# Mutating a minibinder against a PUM-HD domain protein

Our target was a PUM-HD domain-containing protein from Mesangiospermae.

Target sequence: MSEITFYSLVVEKCLNLAKEEDRIKIIKELMNSPQFLQILQDAYGNYVIQSALKLCKGALNAALVEAIKPHVPVLWSHPYGKKVILSSSNLKK

Starting minibinder: MSELERKVKELKEIIDELVKKNPSFSPDEKAVVFESIEELMESDFSEEKKIRVIKGLIKIAKGMLKAQ

Co-folded model of the target and the binder:
Amino acid sequence: MSEITFYSLVVEKCLNLAKEEDRIKIIKELMNSPQFLQILQDAYGNYVIQSALKLCKGALNAALVEAIKPHVPVLWSHPYGKKVILSSSNLKK
Amino acid sequence: MSELERKVKELKEIIDELVKKNPSFSPDEKAVVFESIEELMESDFSEEKKIRVIKGLIKIAKGMLKAQ
């Protein structure tokens, strides 16, 4: 298990327990993380990002989509990154 | 005190502050973070990898303390 997988596991547990206000703050920190691309391509982290996309509404969803979009060319070629793209109509173009 | 020990102490202090100051932050969330620290410290990860995970958790915890 990689440290990215471990980190992603902890973040997922926190997201599942968090109330909406704290969930927003966690998601904002994720999309600004230097490890964001690694999380997107992680065996566990990709699922955490998919969950975040489903939980986000309005401006926060748009911000998360905008944070992922620059990575889409790289993500298409990755088995886990591709799952993130397929999970959201806004990322498929 | 090692960098890892300093970062673990810092994270624990931030989590304690969250319980006091953030009404939406629950004892269950504190338990998850503290349990996760124990699991990390007992793992086979190098000290550098442990520090990277703790630093990431500190960033999230600090973000949760900020007024938004």

All structures and outcomes here were computed, and none was measured.

1. We began with asparagine 22 to tyrosine, phenylalanine 45 to tyrosine and isoleucine 60 to valine, a variant that showed a large loss in predicted affinity. In the parent sequence, our best design so far, Asn22 hydrogen-bonded to target Asp22, Phe45 covered target Met1, Ser2, Glu3 and Phe6, and Ile60 lay against target Tyr7 and Ile26. The variant could not be placed reliably on the target, and we could not tell which mutation was responsible.

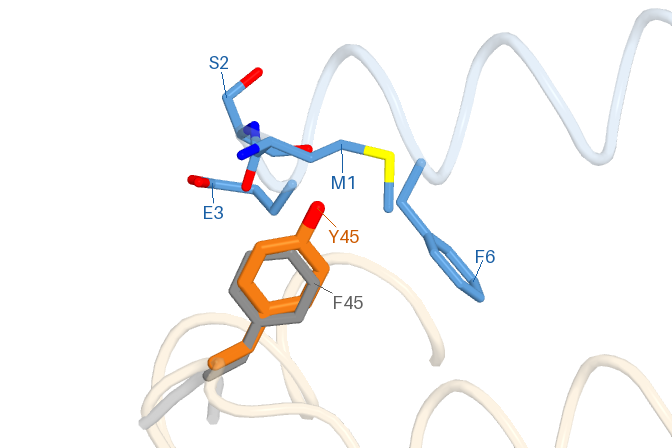
Phenylalanine 45 to tyrosine, overlaid on the parent pose near target Met1, Ser2, Glu3 and Phe6, with the old side chain gray, the new one orange and the target blue. These views use one predicted model apiece and draw its polar contacts as dashes; some don't hold up in repeat predictions, and the text doesn't count them.

2. Lysine 49 to tyrosine, glycine 63 to tyrosine and methionine 64 to isoleucine were together very unfavorable for predicted binding. Lys49 had rested on target Glu3, Gly63 had grazed target Lys25 and Glu29, and Met64 had touched target Asp22, Lys25 and Ile26. Two added rings and a branched side chain may have crowded the interface, though no dependable complex emerged to show it.

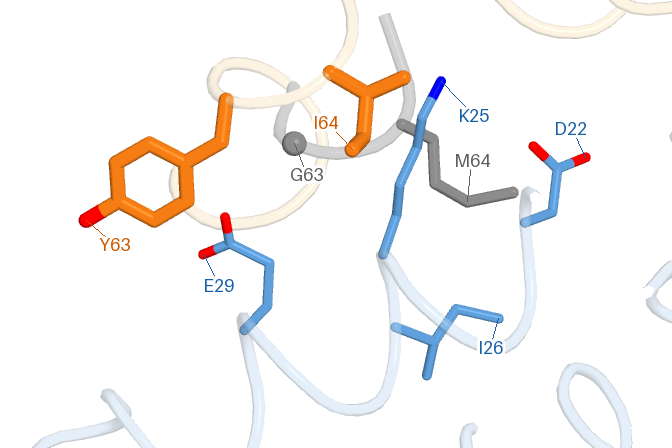
Methionine 64 to isoleucine and glycine 63 to tyrosine, overlaid on the parent pose near target Asp22, Lys25, Ile26 and Glu29.

3. According to the prediction, the variant with valine 53 to alanine and glycine 56 to isoleucine bound far worse than the parent sequence. Its position on the target was uncertain. Alanine might have left a gap where Val53 met target Glu3 and Phe6, or the stiff isoleucine might have fitted poorly beside target Tyr7.

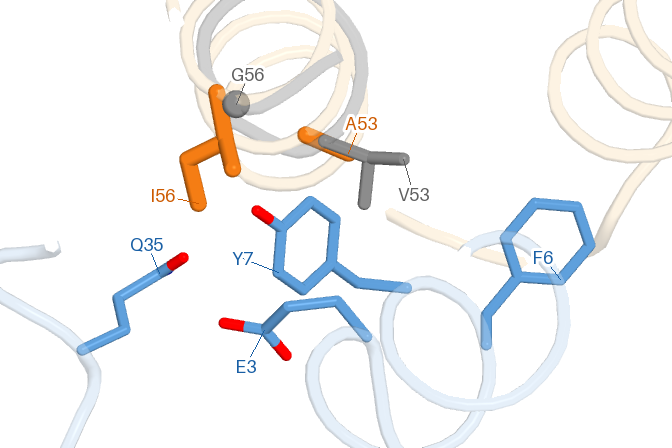
Valine 53 to alanine and glycine 56 to isoleucine, overlaid on the parent pose near target Glu3, Phe6, Tyr7 and Gln35.

4. Next came proline 23 to alanine with phenylalanine 25 to glutamine: a steep drop in predicted affinity, and no trustworthy pose. Pro23 had only brushed target Lys19, and Phe25 target Asp22, so the contacts did not explain the result.

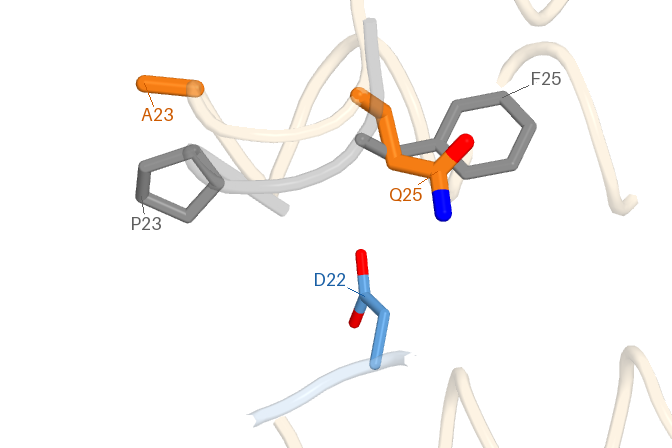
Phenylalanine 25 to glutamine and proline 23 to alanine, overlaid on the parent pose near target Asp22.

5. Aspartate 28 to methionine with lysine 59 to arginine was favorable for predicted binding, and this variant became the parent sequence. Both old side chains had scarcely reached the target. Now Met28 gave target Leu17 a nonpolar partner, while Arg59, with its broad charged tip, formed a salt bridge to target Glu29 and leaned on target Ser33. Target Tyr7 also gained packing from Val53 and a backbone hydrogen bond with Gly56. Either mutation, or both, could have supplied the gain.

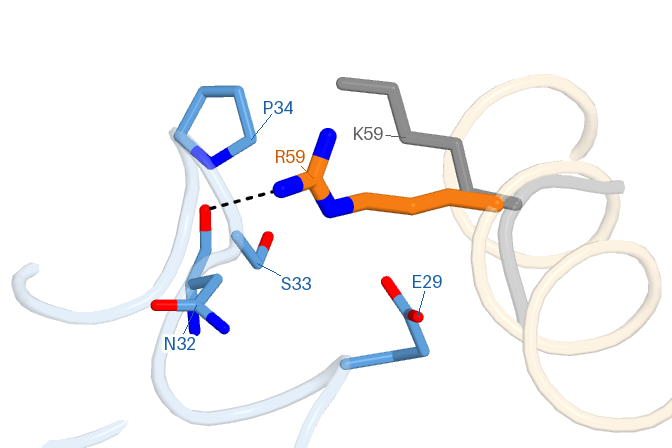
Lysine 59 to arginine, with target Glu29, Asn32, Ser33 and Pro34.

6. With glycine 63 to alanine, the variant was predicted to bind better than the parent sequence, and we carried it forward. Like the glycine, Ala63 only skimmed target Lys25 and Glu29. Nearby, Ile60 traded target Tyr7 for Glu29, Arg59 left target Ser33, and Met64 lost its backbone hydrogen bond to target Lys25. These shifts offered no clear explanation, but alanine favors a helix more than glycine does and may have steadied the binder's third helix.

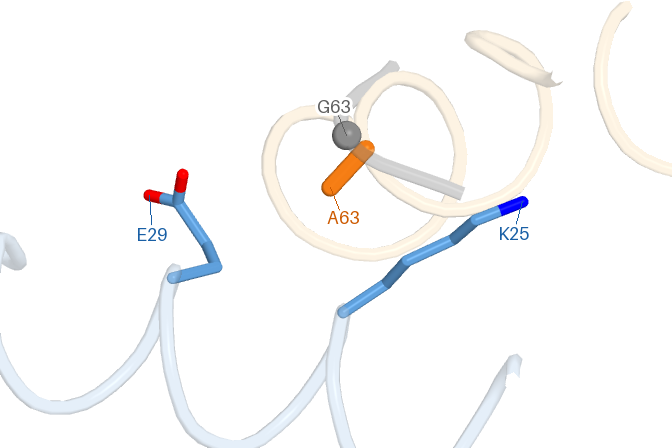
Glycine 63 to alanine, with target Lys25 and Glu29.

7. The variant combining asparagine 22 to serine, lysine 49 to arginine and valine 53 to alanine showed a large loss in computed affinity. It found no convincing placement. Serine shortened the side chain that had reached target Asp22, while arginine kept the positive charge by target Glu3. Alanine again replaced Val53, which by now touched target Glu3, Phe6 and Tyr7, making it a suspect but not a proven cause.

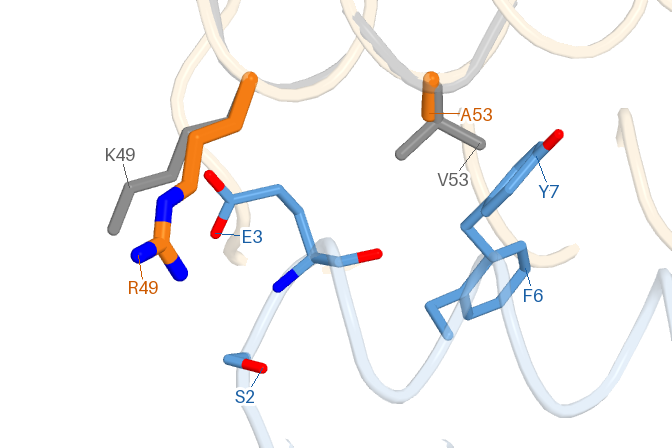
Valine 53 to alanine and lysine 49 to arginine, overlaid on the parent pose near target Ser2, Glu3, Phe6 and Tyr7.

8. Valine 33 to aspartate, on its own, was strongly unfavorable for modelled binding. Val33 had lightly touched target Cys14, and Asp33 made no lasting contact. Although Ala31 picked up Cys14, the binder's Asn22, Ser24 and Glu29 lost their respective holds on target Asp22, Lys19 and Leu17. A charge in this nonpolar position probably disturbed how the binder's second helix sat.

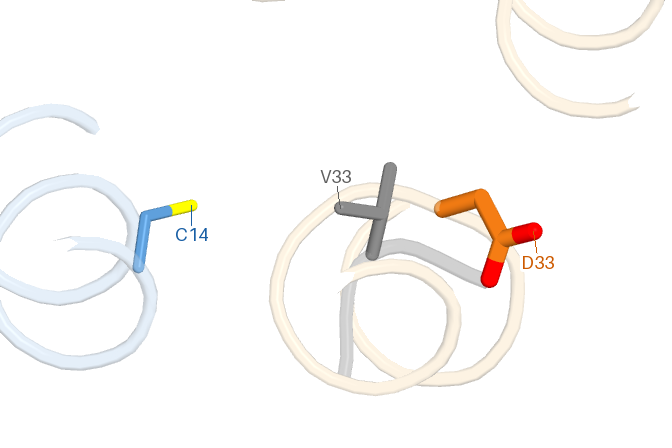
Valine 33 to aspartate, with target Cys14.

9. According to the prediction, asparagine 22 to glutamine, leucine 40 to isoleucine and leucine 57 to arginine gave a variant that bound much worse than the parent sequence. No reliable complex resulted. Asn22 had bonded to target Asp22, Leu40 had met target Phe6, and Leu57 had nestled against target Tyr7 and Val10. Burying a charge on that hydrophobic patch was one plausible cost.

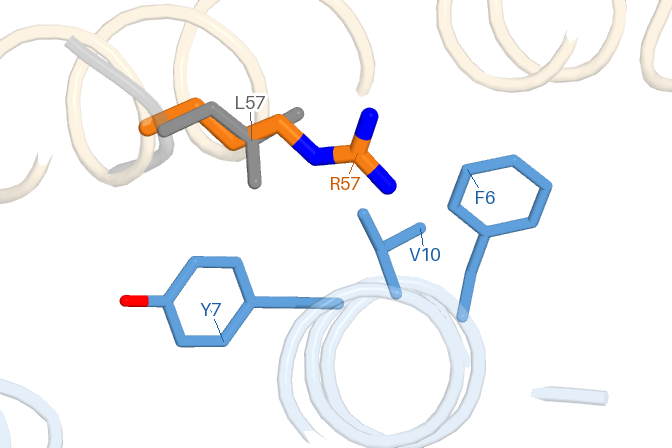
Leucine 57 to arginine, overlaid on the parent pose near target Phe6, Tyr7 and Val10.

10. Phenylalanine 25 to lysine with phenylalanine 45 to tyrosine brought a large fall in predicted affinity and left the binding mode unresolved. The first mutation removed a ring at the edge of the interface, by target Asp22. The second added a hydroxyl to the ring covering the target's first residues and Phe6. Each position had figured in an earlier loss, but never alone.

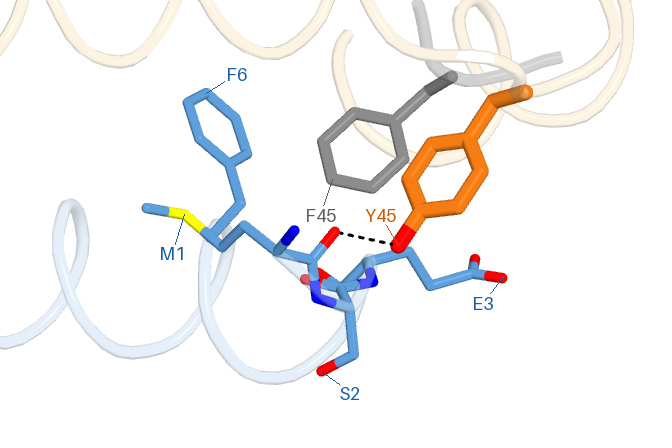
Phenylalanine 45 to tyrosine, with target Met1, Ser2, Glu3 and Phe6.

11. Serine 24 to leucine, leucine 40 to isoleucine and arginine 52 to tryptophan were jointly very unfavorable for predicted binding. Ser24 had touched target Lys19, and Leu40 target Phe6. Tryptophan could not reproduce Arg52's salt bridge to target Glu3, which may have contributed, although the pose was too uncertain to inspect.

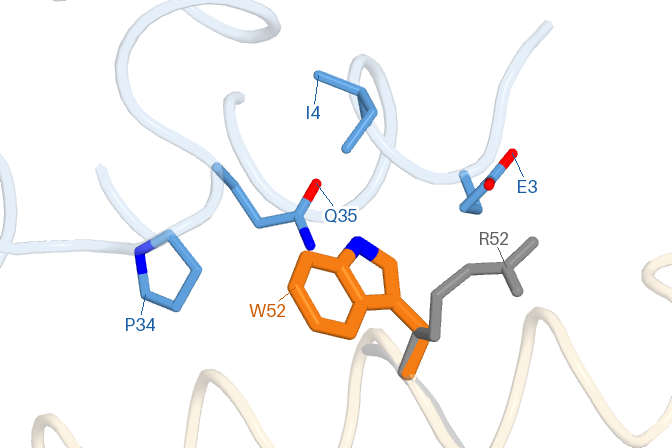
Arginine 52 to tryptophan, overlaid on the parent pose near target Glu3, Ile4, Pro34 and Gln35.

12. The variant with proline 23 to leucine and leucine 57 to valine was predicted to bind far worse than the parent sequence, with no clear docking position. Pro23 had no regular partner on the target, so suspicion fell on position 57. Valine, shorter and less suited to a helix, may not have filled leucine's place against target Tyr7 and Val10.

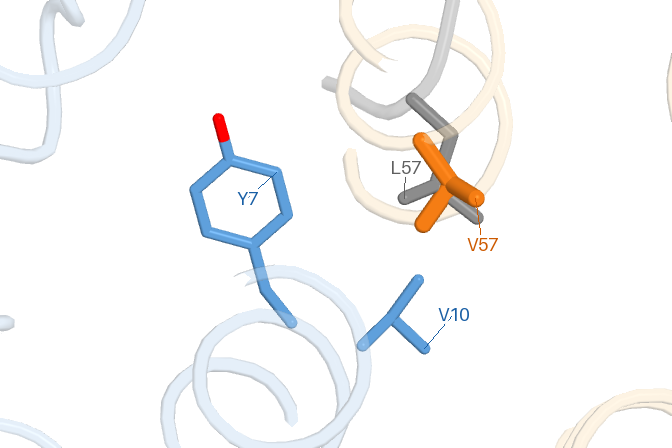
Leucine 57 to valine, overlaid on the parent pose near target Tyr7 and Val10.

13. We then tried glutamate 29 to aspartate, phenylalanine 45 to glutamine and arginine 59 to lysine: a large loss in expected affinity, without a credible pose. The binder's Glu29 had lain on target Leu17, and aspartate kept its negative charge, already close to target Asp22. The variant also gave up the ring over target Phe6 and the arginine paired with the target's Glu29. Any of these could have mattered.

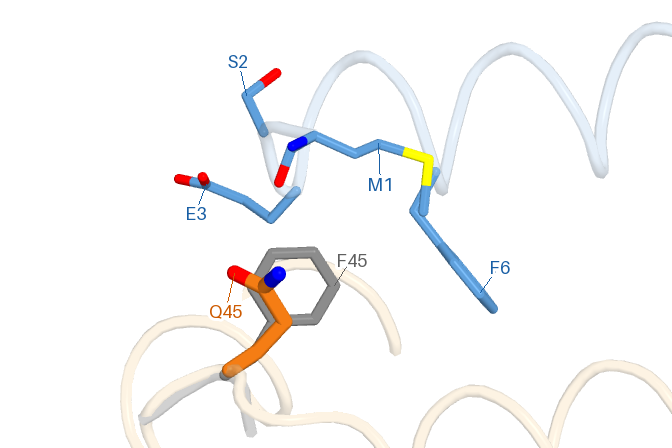
Phenylalanine 45 to glutamine, overlaid on the parent pose near target Met1, Ser2, Glu3 and Phe6.

14. Isoleucine 58 to threonine was about neutral for predicted binding, and we kept the parent sequence. Neither side chain consistently touched the target, which probably explained the tolerance. Ile60 regained target Tyr7, with no evident benefit.

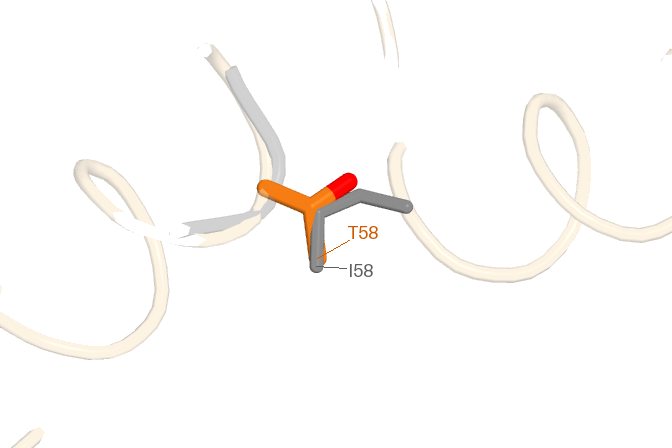
Isoleucine 58 to threonine, with no target residue close enough to draw.

15. According to the prediction, the proline 23 to aspartate variant bound much like the parent sequence, which stayed in place. Both residues remained clear of the target. Proline was evidently dispensable here, suggesting that the earlier losses involving it owed more to the accompanying mutations at positions 25 and 57.

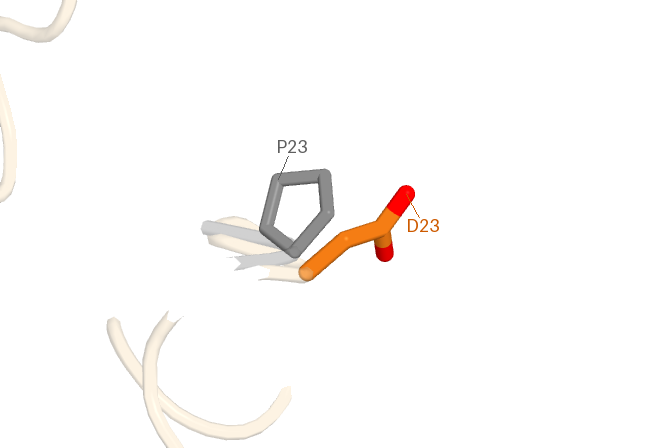
Proline 23 to aspartate, with no target residue near enough to show.

16. The variant with leucine 40 to phenylalanine and methionine 64 to glutamate showed a sharp decline in predicted affinity and could not be docked with confidence. Phenylalanine added bulk where Leu40 met target Phe6. Glutamate put a negative charge where Met64 had touched target Asp22 and Ile26, inviting repulsion from one and offering poor packing to the other. The two effects could not be separated.

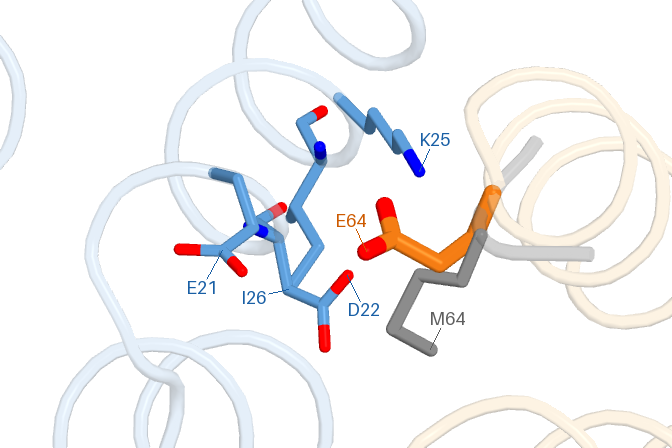
Methionine 64 to glutamate, overlaid on the parent pose near target Glu21, Asp22, Lys25 and Ile26.

17. Glutamate 38 to proline, lysine 49 to glutamine and glycine 56 to methionine were together favorable for predicted binding, and we kept them. Position 38 stayed out of contact. Gln49 still rested on target Glu3 and added a hydrogen bond to it. Where Gly56 had offered a backbone hydrogen bond to target Tyr7, Met56 packed against target Ile4, Tyr7 and Gln35, its flexibility perhaps suiting a space that the earlier isoleucine might not have. Elsewhere, Met28 moved from target Leu17 to Cys14 and Ala18, Phe25 settled on target Asp22, and Asn22 and Ser24 released target Asp22 and Lys19. No single mutation could be credited.

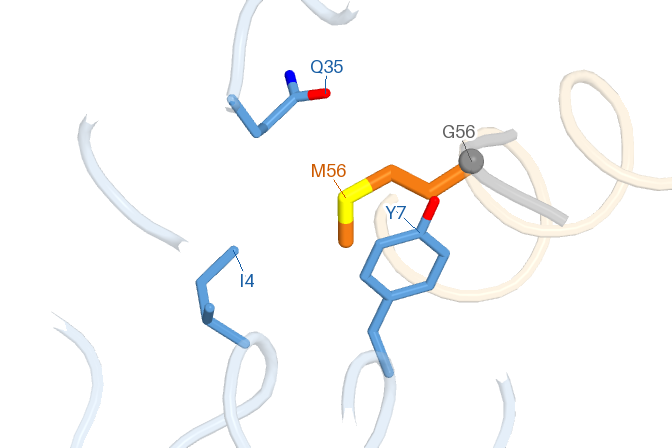
Glycine 56 to methionine, with target Ile4, Tyr7 and Gln35.

That variant was the best design overall, with a confidently modelled interface and far better predicted binding than the start. It carried Met28, Pro38, Gln49, Met56, Arg59 and Ala63.

Final minibinder: MSELERKVKELKEIIDELVKKNPSFSPMEKAVVFESIPELMESDFSEEQKIRVIKMLIRIAKAMLKAQ

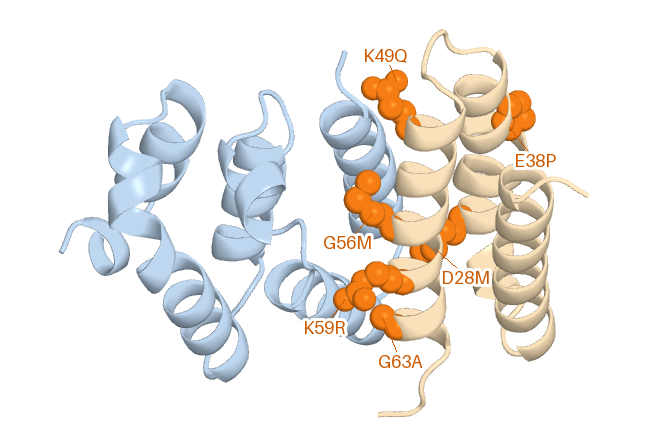
The final complex, with the target pale blue, the binder pale orange and the side chains that differ from the start as orange spheres.

So what did this target want? The predictions favored hydrophobic cover for its Phe6, Tyr7 and Val10, supplied by the binder's Leu40, Phe45, Val53, Met56, Leu57 and Ile60. They favored flexible nonpolar side chains at binder position 28, by target Cys14 and Ala18, and at 64, by target Ile26. The target's glutamates suited polar partners: Gln49 and Arg52 for Glu3, and Arg59 for Glu29. A small, helix-forming alanine was favored at binder position 63, while positions 23 and 58 each tolerated a polar replacement.

The clearest thing to avoid was aspartate at binder position 33. The predictions also argued against shrinking, reshaping or charging the binder's hydrophobic residues at 40, 45, 53, 57 and 64, though that evidence came entirely from combined mutations.